Nanobody variants against the putative regulatory protein dsat_0974

The target is the bacterial putative regulatory protein dsat_0974: MSKQGLLNVGFGNYVISSRVVAIVTPTSSPMKRLREDAKADGRLIDATQGRKTRSIVITDSGHVVLSAIQAETISQRFGLDGEETA

The starting nanobody, numbered sequentially along its chain, is: EVQLVESGGGLVQPGGSLRLSCAASGRFSSLNVMAWYRQAPGKGRELVAGIIIGVLINYADSVKGRFTISRDNAKNTLYLQMNSLRPEDTAVYYCAADERAIYIDPYDLLEAMDYWGQGTLVTVSS

A model of the two together, with the target as the first chain:
């Protein structure tokens, strides 16, 4: 049986892979609005430690996780880690 | 009022494993943050690992790859699986919890926990 997979979002923070809905880049106006709305609603988790946001991870609970890891890197790791035991 | 009771501590040889448990009881709507801290003799308390809102996990650098935090939400029980134990892991391990649901910076939240257990001693020595 598979075990709970973890998606590394940087600085010792991990998102439980089964809770991930989407991994997106932060560069568009809709994504800026998504961040702003999540912050206003208390659904924003900033895992960047003040570095530039390179990716956004959206969870099935509606939380928005900011990461300094590039979205392509996180997406590749998510595809590999979502089905494997660690 | 939340009561946290830790168990599973003990004496173990280097390279060994232990599993800590923390049972939460009392009156609360939801424990959105649960974490393990430890305090070695003569040192300050430090974060070991935390689970935030059931979707985000944080590990201290010193335990990455060796310790695994998990939670049974139905039982409100927090676990810490500790593998490849070293003498430096010797400490009193504390369970901590918080009811807050709003997280902007996980480090800020993990440092200001409202509820604490009494601790369970882990000793790693030959």
């Amino acid at each position: 049986m598979s075990k709970q997979g973890l998606l590394n979002v940087g600085f010792g923070n991990y998102v439980i892979s089964s809770r991930v809905v989407a991994i997106v880049t932060p560069t568009s106006s809709p994504m800026k609005r998504l961040r702003e709305d999540a912050k206003a609603d208390g659904r924003l988790i900033d895992a960047t430690q003040g570095r530039k946001t390179r990716s956004i991870v959206i969870t099935d609970s509606g939380h928005v996780v900011l990461s300094a890891i590039q979205a392509e890197t996180i997406s590749q790791r998510f595809g590999l880690d979502g089905e494997e035991t660690a | 009022e939340v009561q946290l009771v830790e168990s599973g501590g003990g004496l173990v040889q280097p390279g060994g494993s232990l599993r800590l448990s923390c049972a939460a009881s009392g009156r609360f709507s939801s424990l959105n943050v649960m974490a393990w801290y430890r305090q070695a003799p003569g040192k300050g308390r430090e974060l070991v690992a935390g689970i935030i809102i059931g979707v985000l996990i944080n590990y201290a650098d010193s335990v990455k790859g060796r310790f695994t935090i998990s939670r049974d939400n139905a039982k409100n029980t927090l676990y810490l699986q500790m593998n490849s134990l070293r003498p430096e892991d010797t400490a009193v391990y504390y369970c901590a919890a918080d009811e807050r649901a709003i997280y902007i910076d996980p480090y800020d939240l993990l440092e200001a926990m409202d509820y604490w257990g009494q601790g369970t001693l882990v000793t790693v020595s030959s």

Every structure and binding outcome described here is computed rather than measured.

The first trial is I53R+V55I+I57L, in CDR2. I53 rests against target H63. V55 pairs its backbone with target I16 and touches target R19 and T59, while I57 pairs with target Y14 and touches I16. The replacements leave the predicted hold looser than at the start. No reliable pose emerges to explain why, and the starting design remains the incumbent, the best so far.

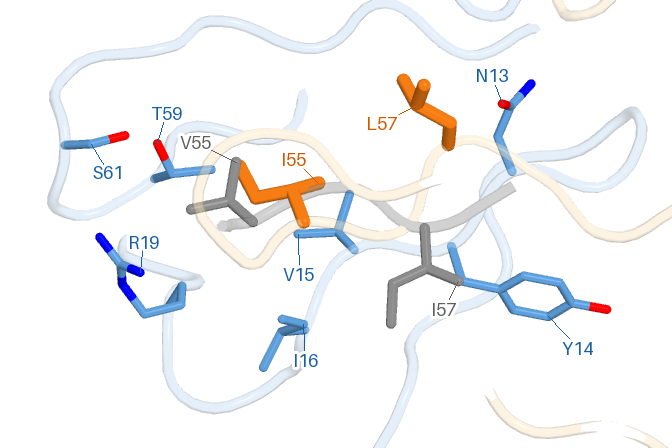
V55I and I57L, overlaid on the earlier pose, with old side chains gray, new ones orange, and target residues including Y14, I16 and R19 blue. In every panel, a dashed line is a polar contact in that particular model; the text counts only contacts that most of the models share.

Next comes I102R+P106L, in CDR3, where I102 touches target G42 and P106 touches target I45. Once these replacements are made, the modelled interaction is greatly strengthened, and both are carried forward. R102 hydrogen-bonds to the backbone of target A40, and L106 lies against target A47. Removing proline also frees a backbone NH, which may suit pairing with the target strand, but either replacement could be responsible.

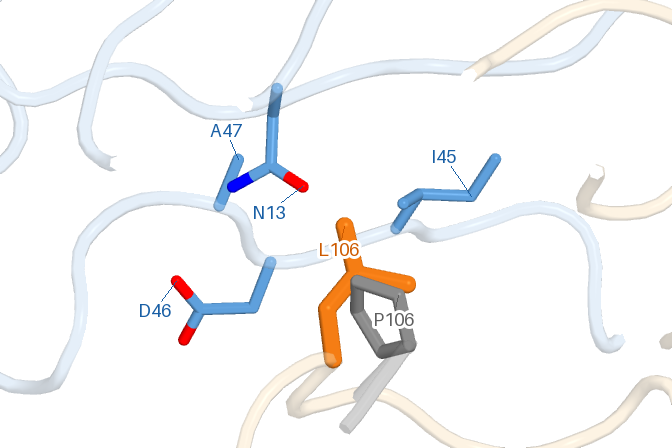
P106L beside target N13, I45, D46 and A47.

G54Y+I57L+R102N alters the glycine whose backbone bonds to target R19, the isoleucine by target Y14 and I16, and the arginine reaching target A40. This variant is predicted to bind about as strongly as the incumbent, which stays. The CDR2 backbone bonds survive, L57 leans on target L6, and N102 grazes target G42. The arginine's hydrogen bond therefore looks dispensable.

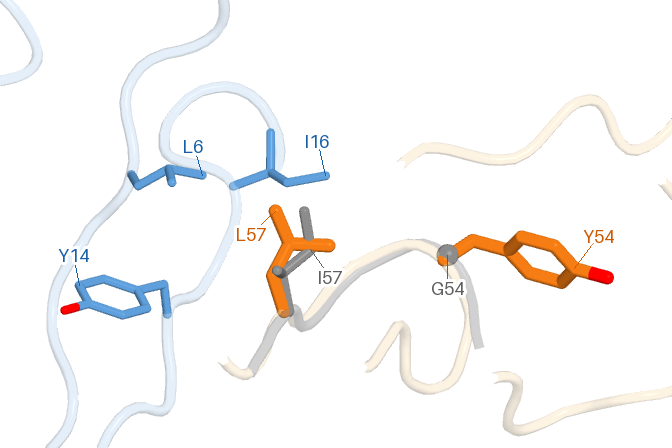
I57L and G54Y with target L6, Y14 and I16.

V55Y+L106N replaces the valine against target R19 and T59 and the leucine against target A47. All told, the variant is expected to bind far more weakly and is dropped. It cannot be placed with confidence; tyrosine may crowd the valine's site, or asparagine may be too polar for the leucine's.

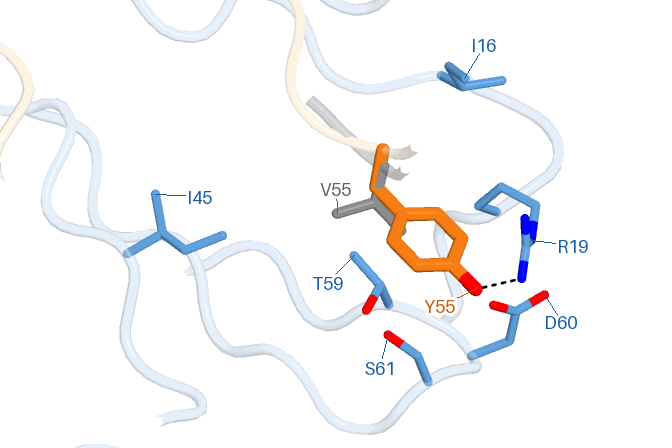
V55Y among target residues including I16, R19 and T59.

In G54F+L106K+Y107N, the outgoing residues contact target R19, A47 and Q49, respectively. The replacements leave the computed hold looser than the incumbent's. F54 keeps the backbone bond, but K106 only brushes target F11 and Q49, and N107 finds no lasting partner. Lost CDR3 packing is the likely cost.

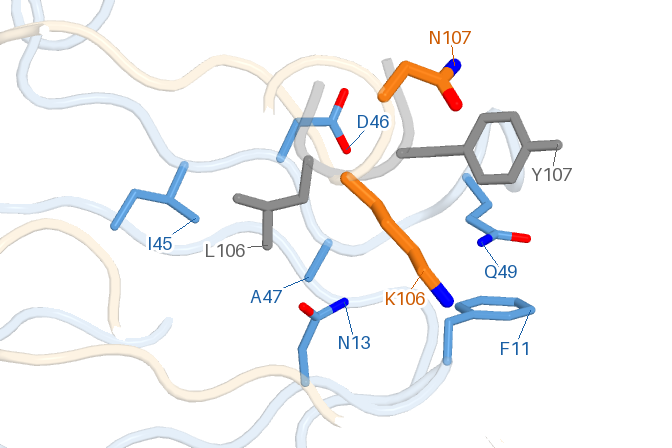
L106K and Y107N near target F11, A47 and Q49.

G54S+N58H+L106A revisits the contacts with target R19 and A47 and changes N58, which hydrogen-bonds to target N13 and the backbone of target F11 and G12. With these made, the predicted interaction is roughly preserved, and the incumbent stands. S54 still bonds to target R19, H58 to target G12 and N13, and A106 pairs its backbone with target D46. Backbone pairing may be what lets a small residue serve at 106.

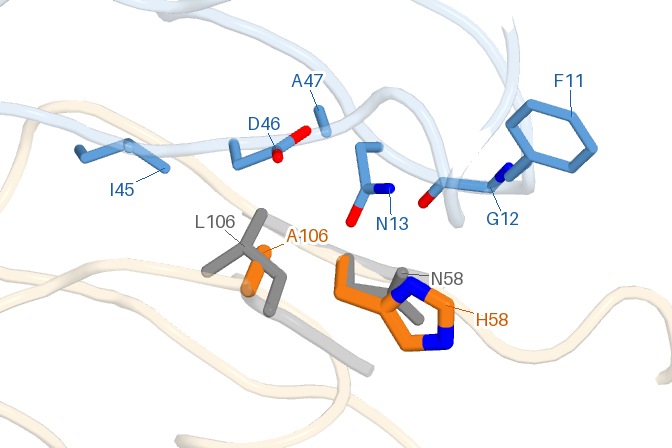
N58H and L106A with target residues including G12, N13 and D46.

V55N+R102T+D105G changes the valine by target R19 and T59, the arginine bonded to target A40, and an aspartate with no stable contact. The variant is predicted to bind much less strongly than the incumbent. There is no dependable pose, though a polar amide could be a poor substitute for the valine's packing, and glycine could slacken CDR3.

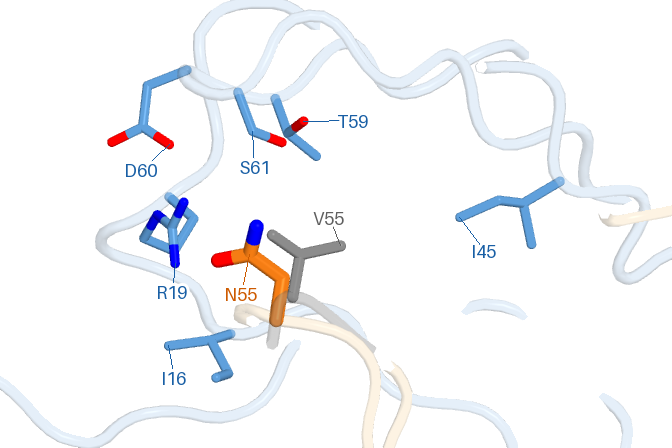
V55N, overlaid on the earlier pose, near target I16, R19 and T59.

G54L+V55Q+Y59H takes in both residues beside target R19, along with Y59, which pairs with the backbone of target G12 and lies against target Y14. Overall, computed binding is far weaker, and the incumbent stays. The pose is again uncertain. Every variant so far without a clear pose has lost V55, which casts suspicion on that change without isolating it.

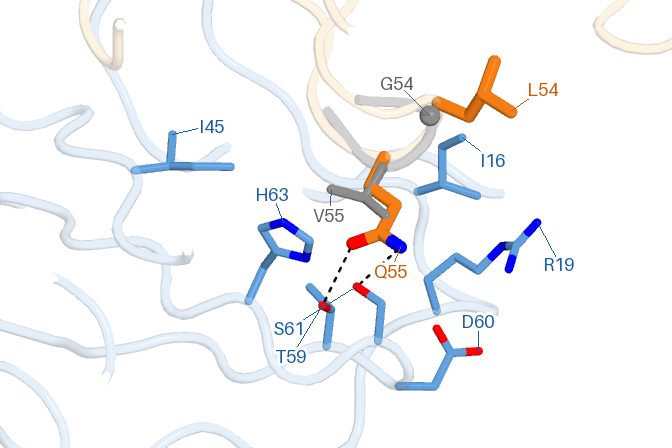
V55Q and G54L with target residues including R19, T59 and H63.

In N32Y+Y103A+Y107A, N32 of CDR1 has no regular partner, Y103 grazes target L44, and Y107 rests on target Q49. The replacements leave the predicted hold tighter, and this becomes the incumbent. Y32 hydrogen-bonds to target H63 and the backbone of target G42, A103 meets target K39, and A107 just reaches Q49. Binder I52 and L106 gain packing against target I45 and N13, respectively, although binder D105 sits near the like-charged target D46. Shedding the large rings may let CDR3 settle better, but Y32 could also contribute.

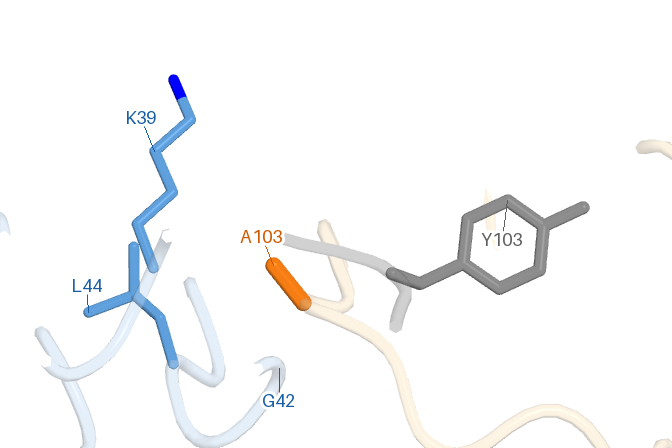
Y103A beside target K39, G42 and L44.

I53V+L110E+E111D trims the isoleucine against target H63 and changes two CDR3 residues with no persistent contact. Once this is done, the modelled interaction is strengthened, and all three replacements are kept. V53 still touches H63, while E110 and D111 remain unengaged. Binder V55 picks up packing against target R19, and binder Y32 loses its hydrogen bonds to the target. These contacts do not readily explain the gain.

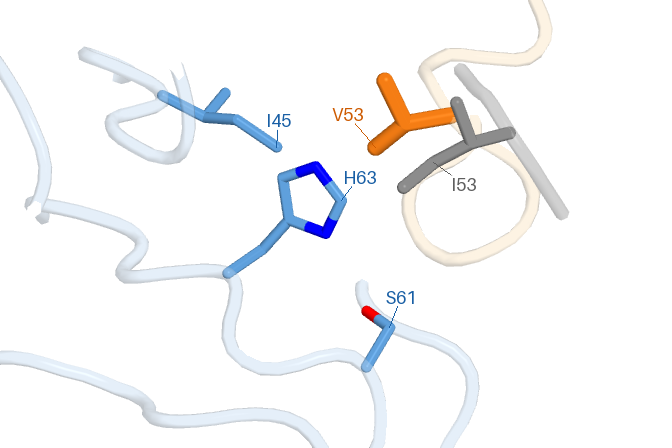
I53V with target I45, S61 and H63.

A103Y+L106E+A107F replaces the alanines against target K39 and Q49, and a leucine that now lies along target I45, D46 and A47, pairing backbones with D46. The variant is expected to bind far less strongly than the incumbent. No trustworthy pose results; a carboxylate near target D46 and the return of bulky rings are both plausible causes.

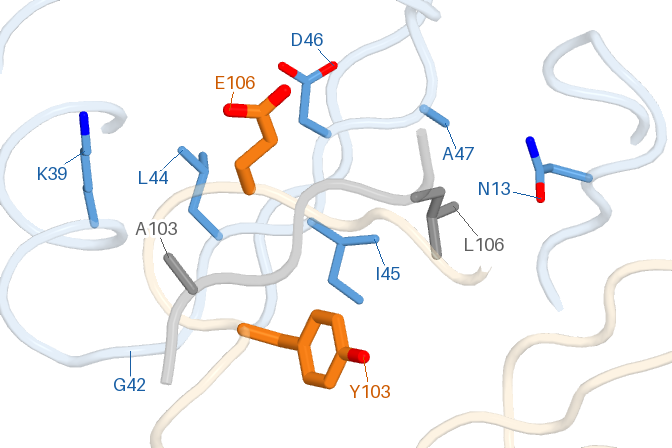
L106E and A103Y, overlaid on the earlier pose, near target K39, I45 and D46.

R102I+A103Y+A107F changes the same alanines along with R102, which by now only skims target G42. All told, predicted binding is much weaker than the incumbent's. I102 also skims G42, Y103 rests on target L44, and F107 scarcely reaches target Q49. Binder D105 loses contact with target D46, suggesting that the rings shift the loop.

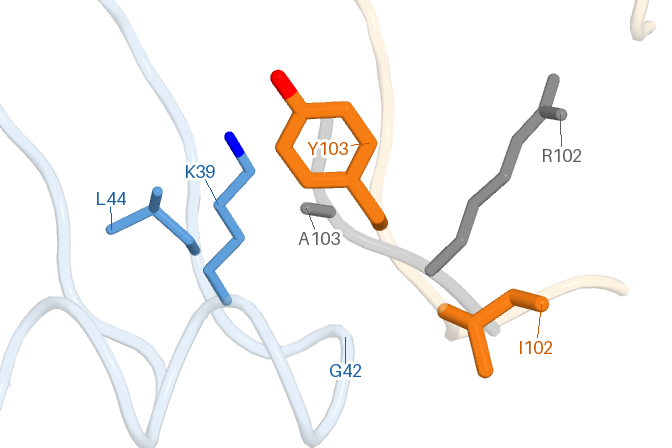
A103Y and R102I beside target K39, G42 and L44.

In V53D+Y59L+A101L, V53 touches target H63, Y59 engages target G12 and Y14, and A101 brushes target G42. The replacements leave the computed hold far looser and are discarded. The new residues keep those contacts, while binder A103 gains target L44 and binder A107 loses target Q49. That hardly explains so large a drop, though partly burying a charge at 53 or losing the ring at 59 could be costly.

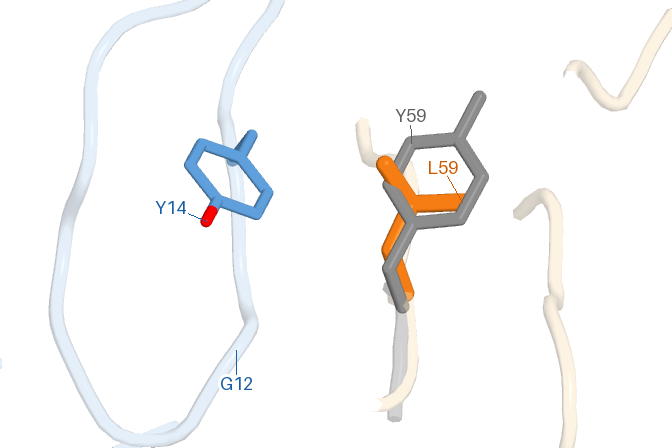
Y59L with target G12 and Y14.

L56K+Y59F+R102K alters the leucine against target N13 and V65, the tyrosine on target Y14, and the arginine near target G42. With these in place, the predicted interaction is badly undermined, and the incumbent stays. No pose is secure enough to read. The least conservative change, L56K, is the natural suspect, since it brings a charge to a partly hydrophobic site.

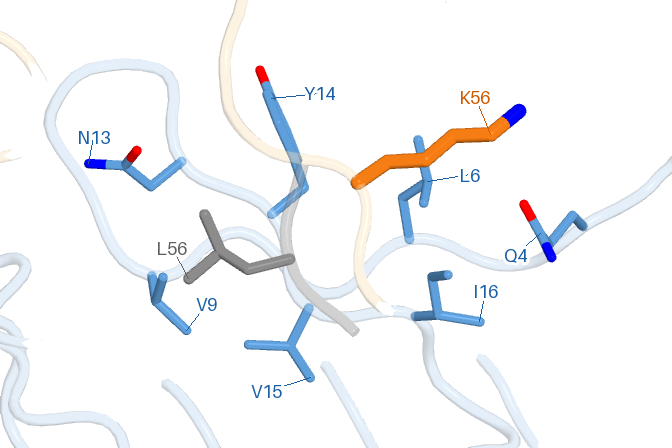
L56K, overlaid on the earlier pose, with target residues including V9, N13 and V15.

A103Y+L106I+A107G returns to the residues on target K39, the I45 to A47 stretch, and Q49. This variant is computed to bind less strongly than the incumbent. Y103 spreads over target K39, L44 and D46, and I106 keeps the backbone pairing while touching target N13, I45 and A47. G107 has no lasting contact. Either the lost methyl at 107 or the bulk at 103 may be at fault.

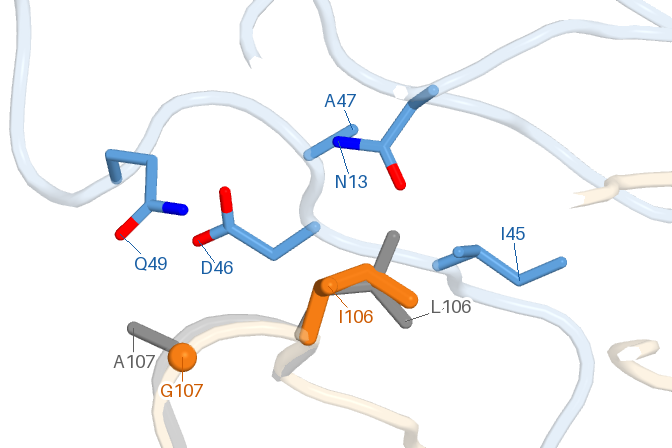
L106I and A107G near target I45, D46, A47 and Q49.

A103Y+A107F changes only the alanines against target K39 and Q49. Taken together, the pair is predicted to bind the target far more weakly than the incumbent. Yet Y103 touches target K39, L44 and D46 and hydrogen-bonds to D46, and F107 rests on Q49, so the contacts offer no explanation; loop strain is one possibility. This pair alone could account for the earlier losses in variants containing it.

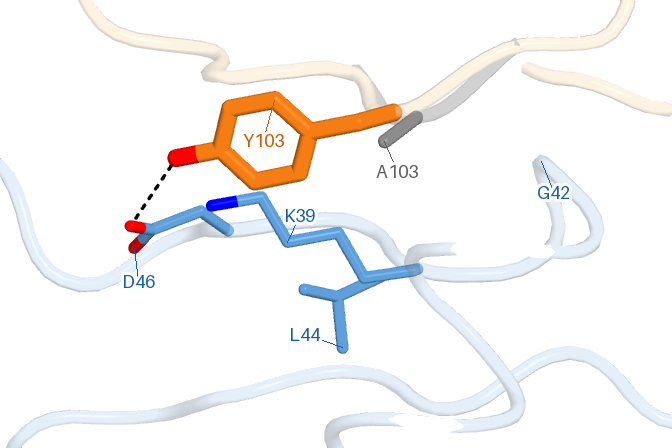
A103Y with target K39, G42, L44 and D46.

In I52Y+V53H+R102N, I52 grazes target I45, V53 lies against target H63, and R102 skims target G42. The replacements leave the modelled hold much looser than the incumbent's. Y52 has no stable partner, H53 adds a hydrogen bond to H63, and N102 stays marginal, while binder L106 loses packing against target D46. As R102N was tolerated earlier, the added bulk at 52 and 53 is the likelier cause.

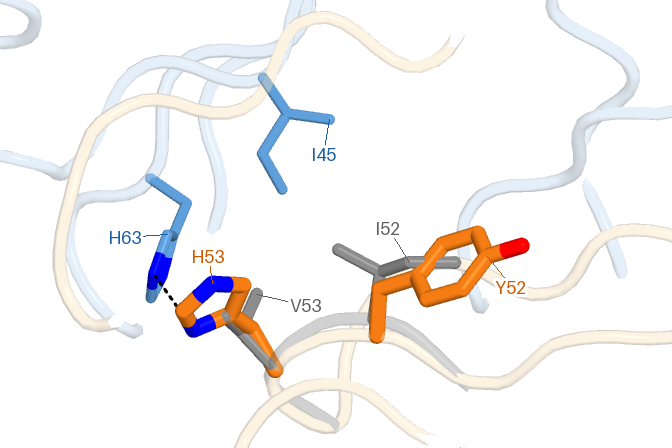
V53H and I52Y beside target I45 and H63.

G54Q+L106D replaces the glycine bonded to target R19 and the leucine paired with target D46. Once both are made, the predicted interaction is severely undermined, and neither is kept. Q54 retains its backbone bond, but D106 disengages, binder A103 leaves target K39, and binder I104 loses its pairing with target L44. Repulsion from target D46 probably helps peel CDR3 away.

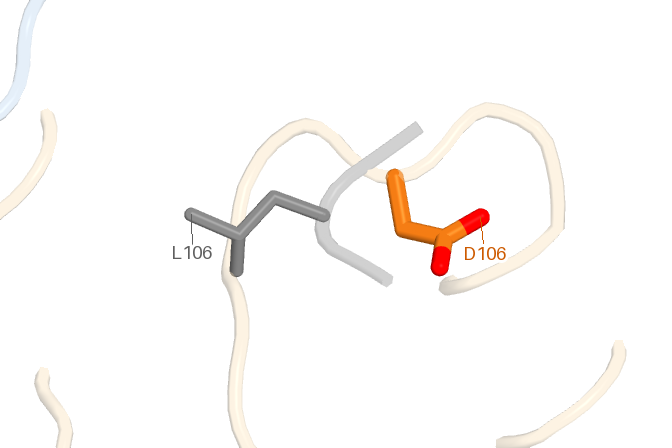
L106D, with the earlier binder overlaid on the new pose and no target residue within drawing distance.

V53P+L106E changes the valine on target H63 and that same leucine along target I45 to A47. In sum, the variant is expected to bind far more weakly than the incumbent. Neither new residue keeps a steady contact, binder G54 loses its bond to target R19, and binder V55 comes off target R19 and T59. Proline may distort CDR2 while glutamate is repelled by target D46.

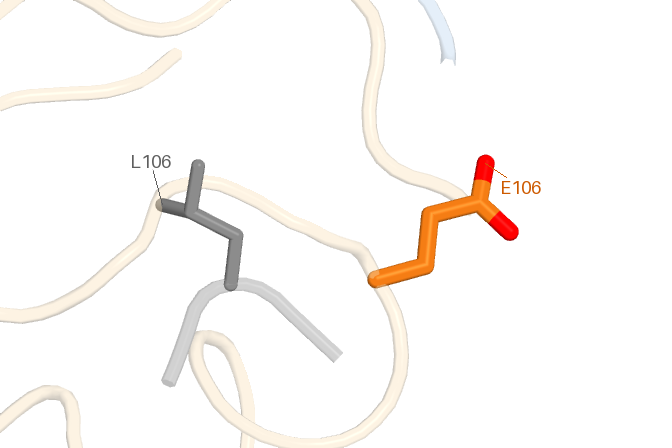
L106E, with the earlier binder overlaid on the new pose and no target residue near enough to draw.

The best design overall carries N32Y+I53V+I102R+Y103A+P106L+Y107A+L110E+E111D and is predicted to bind far more strongly than the start, with a confidently modelled interface: EVQLVESGGGLVQPGGSLRLSCAASGRFSSLYVMAWYRQAPGKGRELVAGIIVGVLINYADSVKGRFTISRDNAKNTLYLQMNSLRPEDTAVYYCAADERARAIDLADLEDAMDYWGQGTLVTVSS

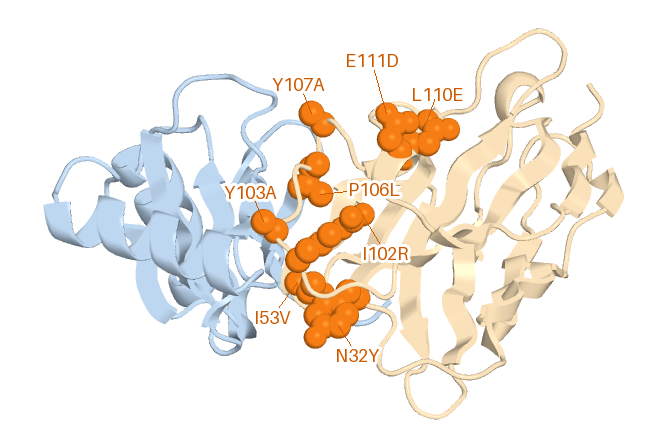
The final complex, with the target pale blue, the binder pale orange, and side chains that differ from the start as orange spheres.

The predictions favor a binder that pairs its backbone with two stretches of this target. Binder V55, I57 and Y59 pair with target I16, Y14 and G12, while binder I104 and L106 run along target L44 to D46. Hydrogen bonds from binder G54 to target R19, binder N58 to target F11, G12 and N13, and framework K64 to target Y14 support this arrangement.

Around it, the favored binder side chains are compact and nonpolar: valine at 53 and 55, leucine at 56 and 106, and alanine at 103 and 107. Tyrosine is retained at 59, against target Y14. Positions 54 and 102 appear more forgiving, and histidine at 58 and alanine at 106 were tolerated together. Because replacements always came in groups, these individual preferences are inferences. The predictions argue against changing V55, putting charge at 53 or 56, crowding 52 and 53, placing aromatic rings at both 103 and 107, and giving 106 a polar or charged side chain, especially an acid beside target D46.